# Reading a nanobody interface on a phage tail assembly chaperone

The target is a tail assembly chaperone from an unclassified member of the Caudoviricetes, the tailed phages, and its sequence here may cover just one domain. The binding site lies across several helices that mix hydrophobic, polar and charged side chains.

The binder is a 122-residue nanobody with three binding loops, CDR1 to CDR3. All the structures and binding outcomes here come from computation, and none has been measured.

Target sequence: MRKIVLGKTPKNFKRQVEVTLPDGEKTKIEISFIYRTRTELAKFFSDINAEIEDSVTGKQIESMADLTSVELDADVETLMQIMDGWNLSVDFNEANVRQFCDELPEASLDIVNNYFLGSRVLRTGN

Starting nanobody: QVQLVESGGGSVQAGGSLRLSCAASGSILVILIMGWYRQAPGKQRELVAAIDFDDIIEYADFVKGRFTISRDNAKNTVYLQMNSLKPEDTAVYYCKALIYPSSGSARPSLYWGQGTQVTVSS

The two are predicted to dock like this:
């Protein structure tokens, strides 16, 4: 029997995430996600919102900047903020996450969706 | 691809009530935050109320319990119940949302509605 212990939330939790490889084959990756409480998620969203507003506000001179590079940077930042590990054969670090996002951008959306669906079970109040 | 559409604006006398609605439609993966901002002529756009997907709510200080934000997840819709309206509440009210769209990169975007006019006569 599992007992509920307040104040002892896990640091992370693991999920299997289905991704599409470049050749069209589907596979599952085990992702270790960072656990966040409802209030920690609210702060996380507020920080994301502020960051996006800053990026849009600053683009008038850097409008010559590559929009793809800005989107890749944002994807990498998002994944680094919600994950702390994976079961891939390469180490989990920012450089490898960047390569992952660049090569498999649809997989990044699947990871984000999986993170918020898992968190939503605890937060819906149903 | 993602659209926010406001409704429910109009003219009322001071002390009256209005209910604003904002429906999000299109290719939506997750709505992280939805909320209301307002802009009176010659003024900067300001927060009125916001709600996140876990129902954590923020109100501007000037709301003082007169307005209530709520949402209906099944309809991707947020509401603003505006009671005890004052002439200084006259403004264009805009819906804003932070949304992960269902296609593209793993990056959320900010979306704005077209605005709905609220006019409060003394």
């Amino acid at each position: 029997m599992r007992k509920i212990v307040l104040g002892k939330t896990p640091k992370n939790f693991k999920r299997q995430v289905e991704v599409t490889l470049p050749d069209g084959e589907k596979t599952k990756i085990e992702i270790s996600f960072i656990y966040r409480t409802r209030t920690e998620l609210a702060k996380f969203f507020s920080d994301i919102n502020a960051e996006i507003e800053d990026s849009v506000t600053g683009k008038q001179i850097e409008s010559m900047a590559d929009l793809t590079s800005v989107e890749l940077d944002a994807d990498v930042e998002t994944l680094m903020q919600i994950m702390d590990g994976w079961n891939l054969s390469v180490d989990f670090n920012e450089a490898n996450v960047r390569q992952f996002c660049d090569e498999l951008p649809e997989a990044s959306l699947d990871i984000v969706n999986n993170y918020f669906l898992g968190s939503r079970v605890l937060r819906t109040g149903n | 691809q993602v659209q926010l559409v406001e409704s429910g604006g109009g003219s009322v006398q001071a002390g009256g009530s209005l209910r604003l609605s904002c429906a999000a439609s299109g290719s939506i993966l997750v709505i992280l935050i939805m909320g209301w901002y307002r802009q009176a002529p010659g003024k900067q756009r300001e927060l009125v109320a916001a709600i996140d997907f876990d129902d954590i709510i923020e109100y501007a200080d000037f709301v003082k319990g007169r307005f209530t934000i709520s949402r209906d997840n099944a309809k991707n819709t947020v509401y603003l119940q505006m009671n005890s309206l004052k002439p200084e509440d006259t403004a264009v009210y805009y819906c804003k949302a932070l949304i992960y769209p269902s296609s593209g990169s793993a990056r959320p975007s900010l979306y704005w509605g077209q605005g709905t006019q609220v006019t409060v006569s003394s």

Residues are numbered sequentially along each chain, not by an antibody scheme. Every mutation is in the nanobody, and each mutant is built from and compared with the best design so far.

## 1. What does Ser105Asn do in CDR3?

Ser105Asn is computed to be unfavorable. The original serine hydrogen-bonds to the target's Asp75, whereas the mutant cannot be placed reliably on the target. Asparagine can also donate a hydrogen bond, but its larger amide may not fit where the hydroxyl does.

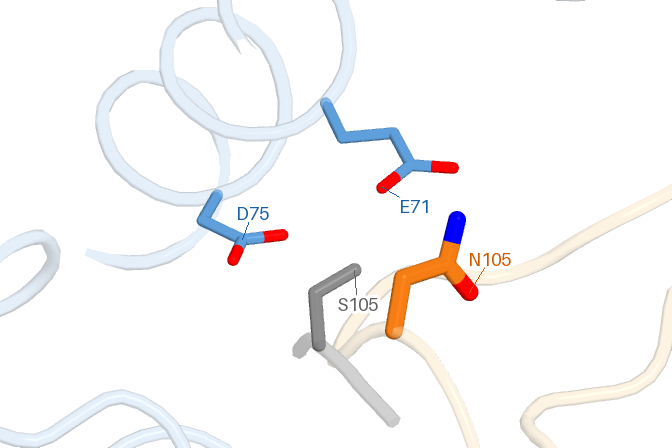
Ser105Asn laid onto the earlier design's pose, with the old side chain in gray, the new one in orange and target Glu71 and Asp75 in blue. Only one of the repeated predictions is pictured each time, with dashes for its possible hydrogen bonds; some don't hold up in repeat predictions, and the text doesn't count them.

## 2. How does Leu32Met fare in CDR1?

Leu32Met underperforms in silico. Leucine rests against the target's Phe45 and Phe116, and with methionine the binding geometry becomes uncertain. Both are hydrophobic, so shape may matter: a long, flexible chain could suit these rings less well than a compact, branched one.

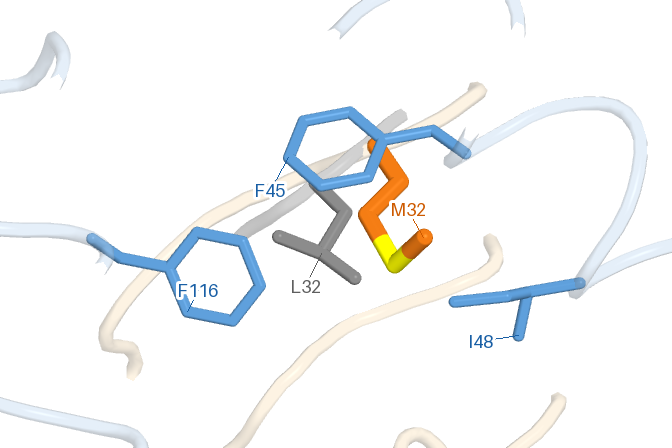
Leu32Met with target Phe45, Ile48 and Phe116.

## 3. What comes of Pro101Arg?

Pro101Arg outperforms the starting design in silico and is carried forward. Proline and arginine both only graze the target's Leu109, so this contact does not explain the gain. Removing proline's backbone constraint might let CDR3 settle differently.

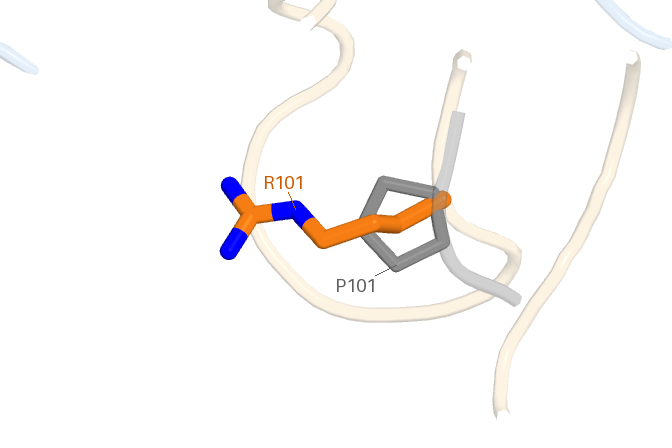
Pro101Arg, with no target residue close enough to be drawn.

## 4. And Ser102Asp, one residue along?

Ser102Asp is computed to be unfavorable. Either side chain just brushes the target's Leu109, but contacts disappear elsewhere. The nanobody's Leu98 leaves target Asn49, and its Tyr100 and Ala106 both lose target Thr78, the latter giving up a backbone hydrogen bond. The added negative charge may shift the loop as a whole.

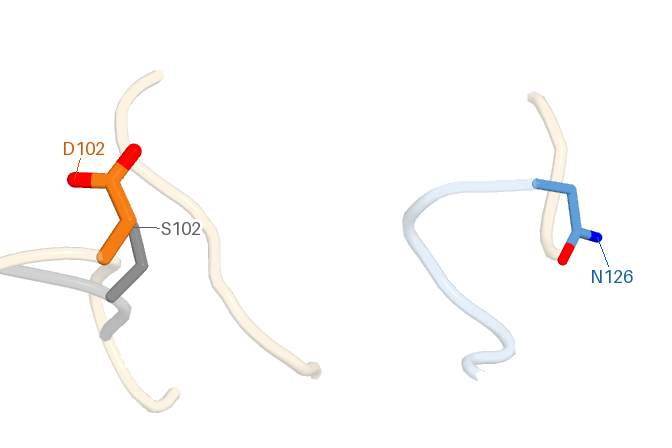
Ser102Asp with target Asn126.

## 5. What is the effect of Ser109Trp?

Ser109Trp underperforms by a wide margin in silico. This CDR3 serine makes only glancing contact with the target's Ile52, and the mutant has no dependable docking arrangement. A light contact need not mean spare room, and the large indole ring may crowd the loop or the target.

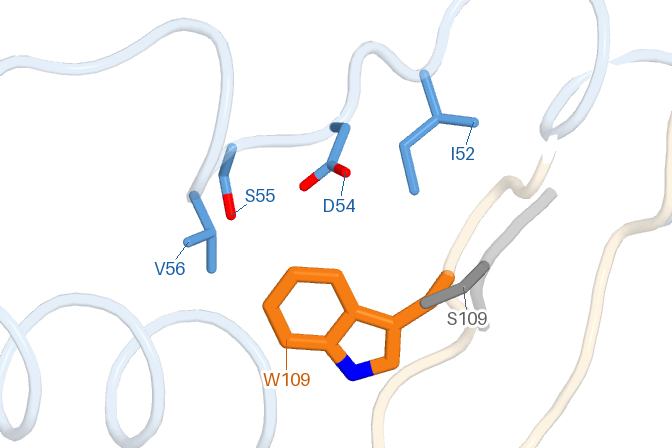
Ser109Trp with target Ile52, Asp54, Ser55 and Val56.

## 6. How does Ser105His compare?

Ser105His is computed to be strongly unfavorable. In the best design so far, the serine lies against target Glu71 and hydrogen-bonds to target Asp75. Histidine, like asparagine, leaves the complex poorly defined. Together the two mutants suggest that this acidic spot needs a hydrogen-bond donor that is also small.

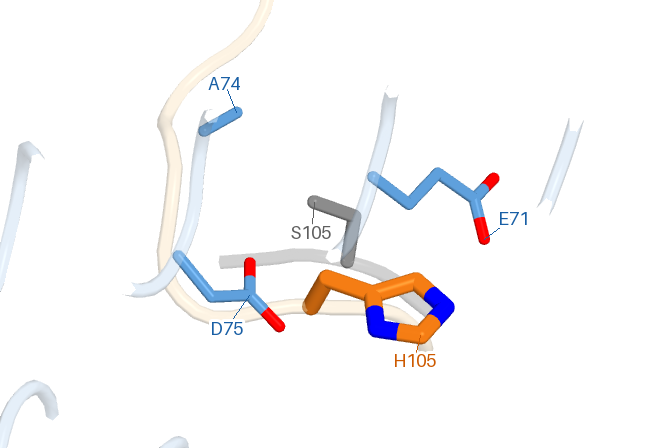
Ser105His with target Glu71, Ala74 and Asp75.

## 7. What happens with Lys96Gln/Ala106Ser?

Lys96Gln/Ala106Ser underperforms in silico. The CDR3 lysine forms a salt bridge with target Glu53 and a hydrogen bond to target Asn49. The alanine nestles against target Thr78 and Ser108, with backbone hydrogen bonds to target Asp75 and Thr78.

No clear binding mode emerges for the mutant. Glutamine cannot form a salt bridge, and serine adds a hydroxyl in close quarters, so either could be responsible.

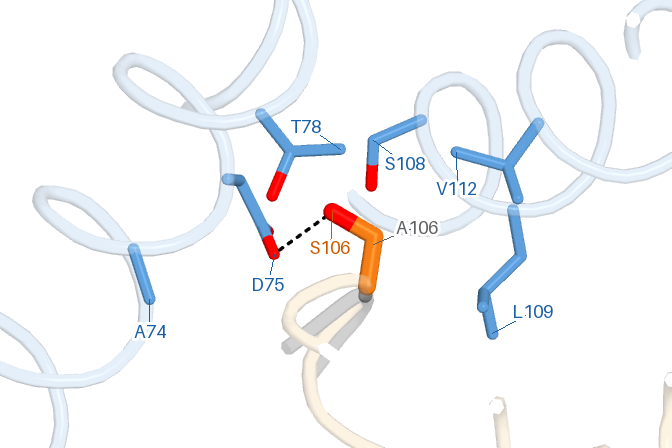
The Ala106Ser mutation with target Asp75, Thr78, Ser108 and Leu109.

## 8. Where does Tyr100Leu/Ser109Tyr lead?

Tyr100Leu/Ser109Tyr is computed to be highly unfavorable. The nanobody's Tyr100 spans target Thr78, Val112 and Phe116, while its Ser109 skims target Ile52. With both changed, the nanobody's placement is unreliable. Leucine offers less surface than tyrosine, and a ring at 109 may crowd its neighbors as suspected for tryptophan, but the two effects cannot be separated.

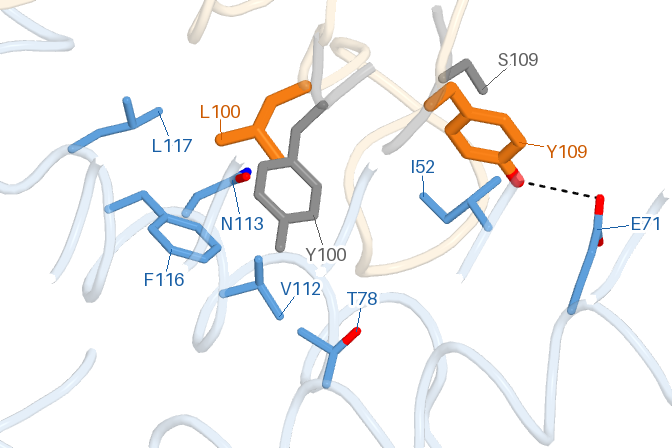
Tyr100Leu/Ser109Tyr with target Ile52, Thr78, Val112 and Phe116.

## 9. What about Ile33Asn/Tyr100Trp?

Ile33Asn/Tyr100Trp is computed to be roughly neutral and is not kept. In CDR1, isoleucine touches target Phe45, while asparagine finds no consistent partner. In CDR3, tryptophan retains target Val112 and Phe116 and exchanges target Thr78 for Phe45.

Elsewhere, the nanobody's Phe53 gains target Leu41, its Leu98 loses target Ile48, and its Ala106 loses the hydrogen bond to target Thr78. These gains and losses may cancel, though neither mutation is tested alone.

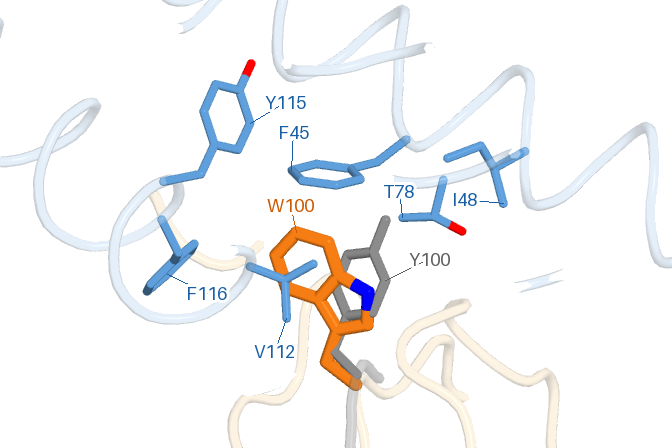
The Tyr100Trp mutation with target Phe45, Thr78, Val112 and Phe116.

## 10. What difference does Leu32Val make?

Leu32Val is computed to be favorable and joins Arg101 in the best design so far. Valine keeps both of leucine's target partners, Phe45 and Phe116, consistent with a preference for compact, branched side chains here.

Around it, the nanobody's Tyr100 trades target Thr78 for Phe45, and its Arg107 gains a salt bridge to target Glu77. Its Asp54 loses a salt bridge to target Arg120, and its Pro108 leaves target Ile48. The benefit may come from this wider resettling.

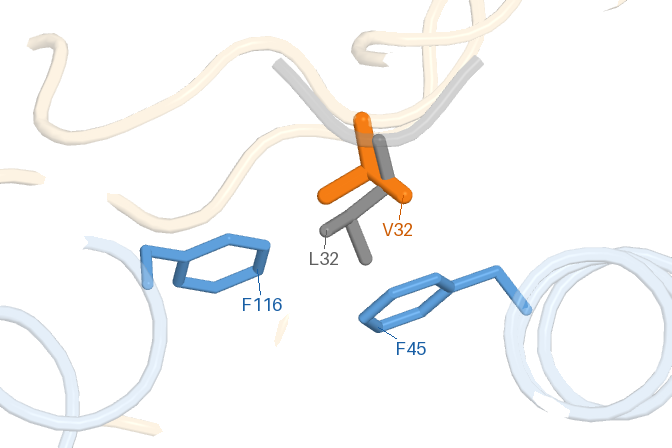
Leu32Val with target Phe45 and Phe116.

## 11. How does Val32Leu/Asp54Gly turn out?

Val32Leu/Asp54Gly outperforms the valine design in silico, and both mutations are carried forward. The restored leucine still meets target Phe45 and Phe116. In CDR2, aspartate's salt bridges to target Arg38 and Arg123 give way to a backbone hydrogen bond from glycine to Arg38.

The nanobody's Val30, Asp52 and Ile56 gain contacts with target Leu117, Phe45 and Arg38, respectively, while the new contacts its Tyr100 and Arg107 made in mutant 10 disappear.

This design differs from mutant 3 only by Asp54Gly, so glycine accounts for the predicted gain over that design. It may let CDR2 sit closer, which could be worth more than salt bridges that compete with water.

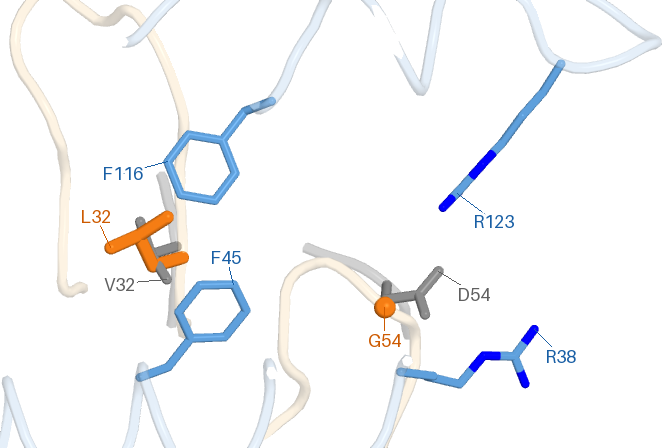
Val32Leu/Asp54Gly with target Arg38, Phe45, Phe116 and Arg123.

## 12. What does Leu98Met change?

Leu98Met performs about the same in silico, so leucine stays. Methionine preserves this CDR3 position's contacts with target Ile48 and Asn49 and also reaches target Phe45, but the nanobody's Val30 loses target Leu117. The position appears to accept either medium-sized hydrophobic side chain.

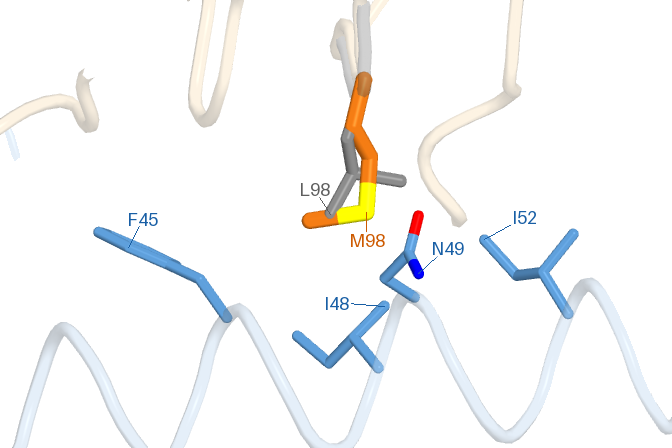
Leu98Met with target Phe45, Ile48, Asn49 and Ile52.

## 13. And Leu98Arg at the same position?

Leu98Arg is computed to be very unfavorable. Leucine sits against target Ile48 and Asn49, whereas arginine leaves the nanobody without a well-defined position. Since methionine is tolerated, a likely cause is the cost of burying a bulky, charged group on a largely nonpolar surface.

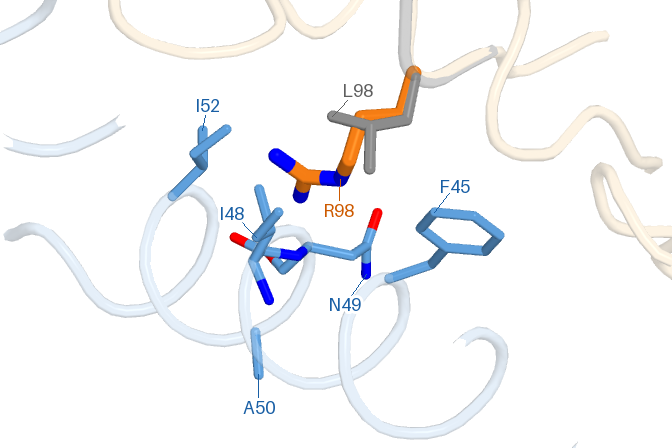
Leu98Arg laid onto the earlier design's pose, with target Phe45, Ile48, Asn49 and Ile52.

## 14. What follows from Gly54Trp?

Gly54Trp greatly underperforms in silico. Glycine hydrogen-bonds to target Arg38 through its backbone, and the mutant yields no trustworthy complex. With glycine ahead of aspartate and far ahead of tryptophan, this part of CDR2 seems to need either minimal bulk or glycine's backbone freedom.

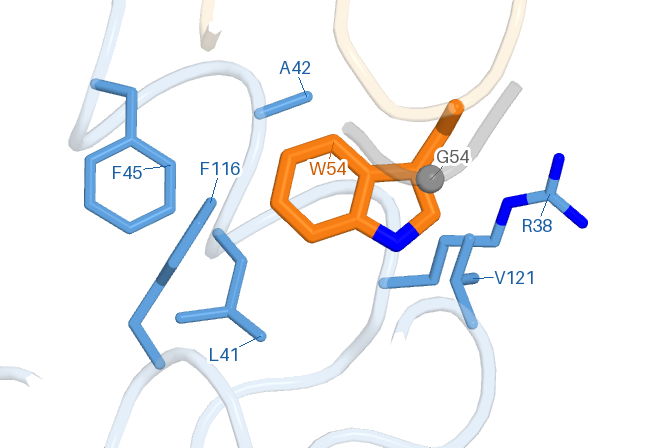
Gly54Trp with target Arg38, Leu41, Ala42 and Phe45.

## 15. How does Leu32Phe/Arg107Tyr perform?

Leu32Phe/Arg107Tyr is computed to be markedly unfavorable. Beforehand, the leucine contacts target Phe45 and Phe116, and the CDR3 arginine leans on target Ala74. Afterward, it is unclear how the chains meet. Phenylalanine may be too large for its spot, and tyrosine removes a positive charge near an acidic stretch of the target. Either could contribute.

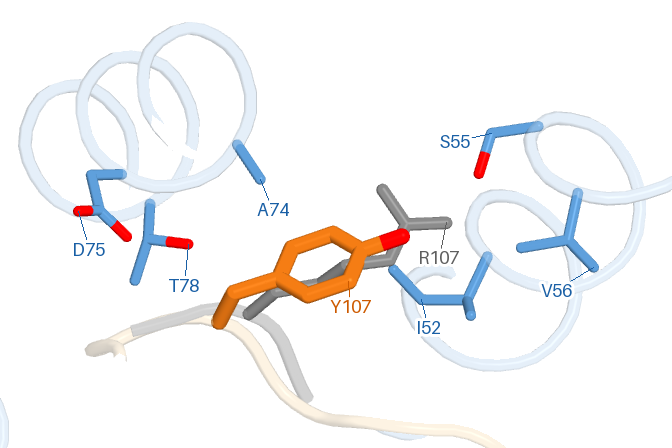
The Arg107Tyr mutation with target Ile52, Ala74, Asp75 and Thr78.

## 16. What does Ala106Lys do?

Ala106Lys underperforms badly in silico. Alanine tucks against target Thr78 and Ser108 while its backbone hydrogen-bonds to target Asp75 and Thr78. The lysine mutant cannot be docked with any certainty. Although an acidic partner is nearby, a long side chain probably prevents the close approach those backbone bonds require.

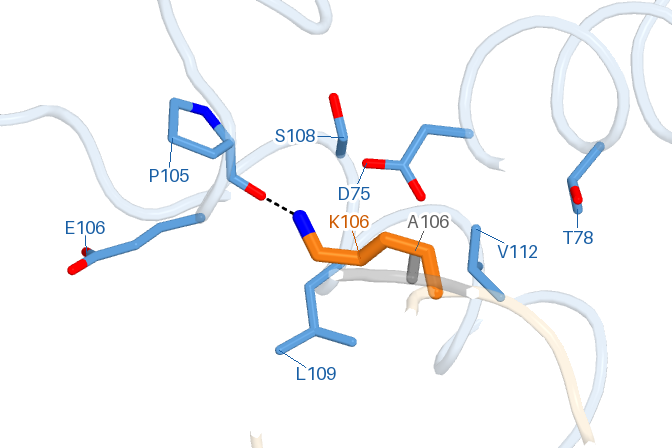
Ala106Lys with target Asp75, Thr78, Glu106 and Ser108.

## 17. What comes of Leu32Phe/Gly104Trp?

Leu32Phe/Gly104Trp is computed to be strongly unfavorable. The leucine's contacts with target Phe45 and Phe116, and the CDR3 glycine's slight contact with target Leu109, give way to an unresolved interface. Both mutations add bulk, and tryptophan also restricts the backbone. Phe32 now appears in two poorly scoring pairs, which casts suspicion on it without isolating it.

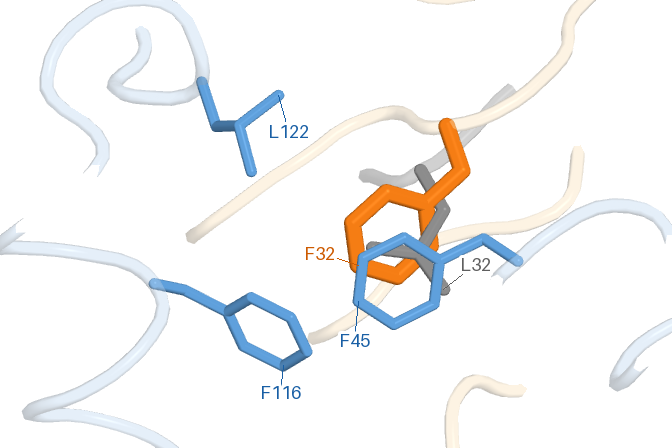
The Leu32Phe mutation with target Phe45, Phe116 and Leu122.

## 18. How does Leu29Trp fare?

Leu29Trp falls far behind in silico. This CDR1 leucine lies along target Val112 and Asn113, and with tryptophan no convincing arrangement is found. The helix surface may accommodate a medium-sized aliphatic group more readily than a broad, rigid ring.

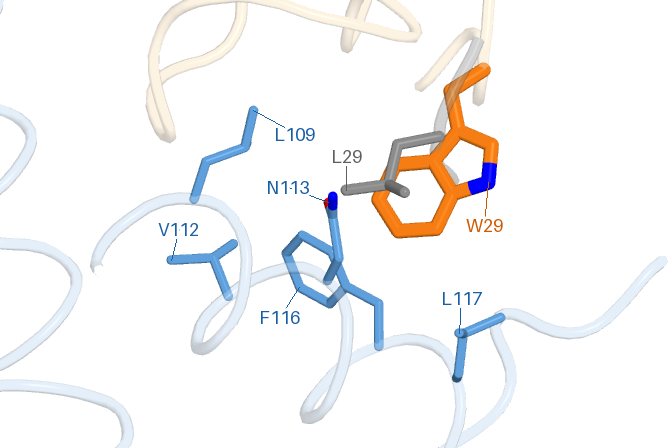
Leu29Trp with target Leu109, Val112, Asn113 and Phe116.

## What does this target want from a binder?

The best design overall is mutant 11, which differs from the start by Asp54Gly/Pro101Arg. It is computed to be far more favorable than the starting nanobody, though its predicted interface carries only moderate confidence.

Final nanobody: QVQLVESGGGSVQAGGSLRLSCAASGSILVILIMGWYRQAPGKQRELVAAIDFGDIIEYADFVKGRFTISRDNAKNTVYLQMNSLKPEDTAVYYCKALIYRSSGSARPSLYWGQGTQVTVSS

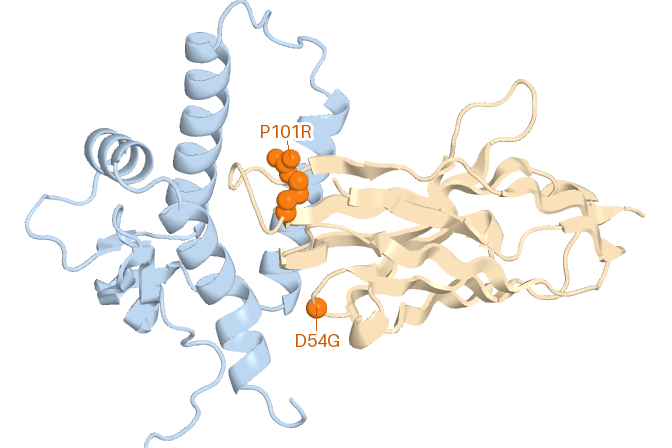
The final complex, with the target in pale blue, the nanobody in pale orange and the side chains that differ from the start as orange spheres.

The predictions favor hydrophobic coverage of the target's Phe45 and Phe116, supplied by the nanobody's Val30, Leu32, Ile33, Phe53 and Tyr100. Position 32 does best with leucine or valine, and position 100 appears to suit an aromatic ring, although it is changed only in pairs. Alongside, the nanobody's Leu29 covers target Val112, its Leu110 meets target Ile52, and leucine or methionine at 98 suits target Ile48.

The polar anchors favor small residues: the nanobody's Gly54 at target Arg38, its Ser105 at target Asp75, and its Ala106 at target Asp75 and Thr78. Its Lys96 pairs with target Glu53, though that bridge is never tested alone. Arginine is preferred to proline at nanobody position 101, for reasons the contacts leave open.

In the nanobody, the predictions argue against tryptophan at 29, 54 or 109, methionine at 32, arginine at 98, aspartate at 102, asparagine or histidine at 105, and lysine at 106. Overall, they favor a close fit from modestly sized side chains over added bulk.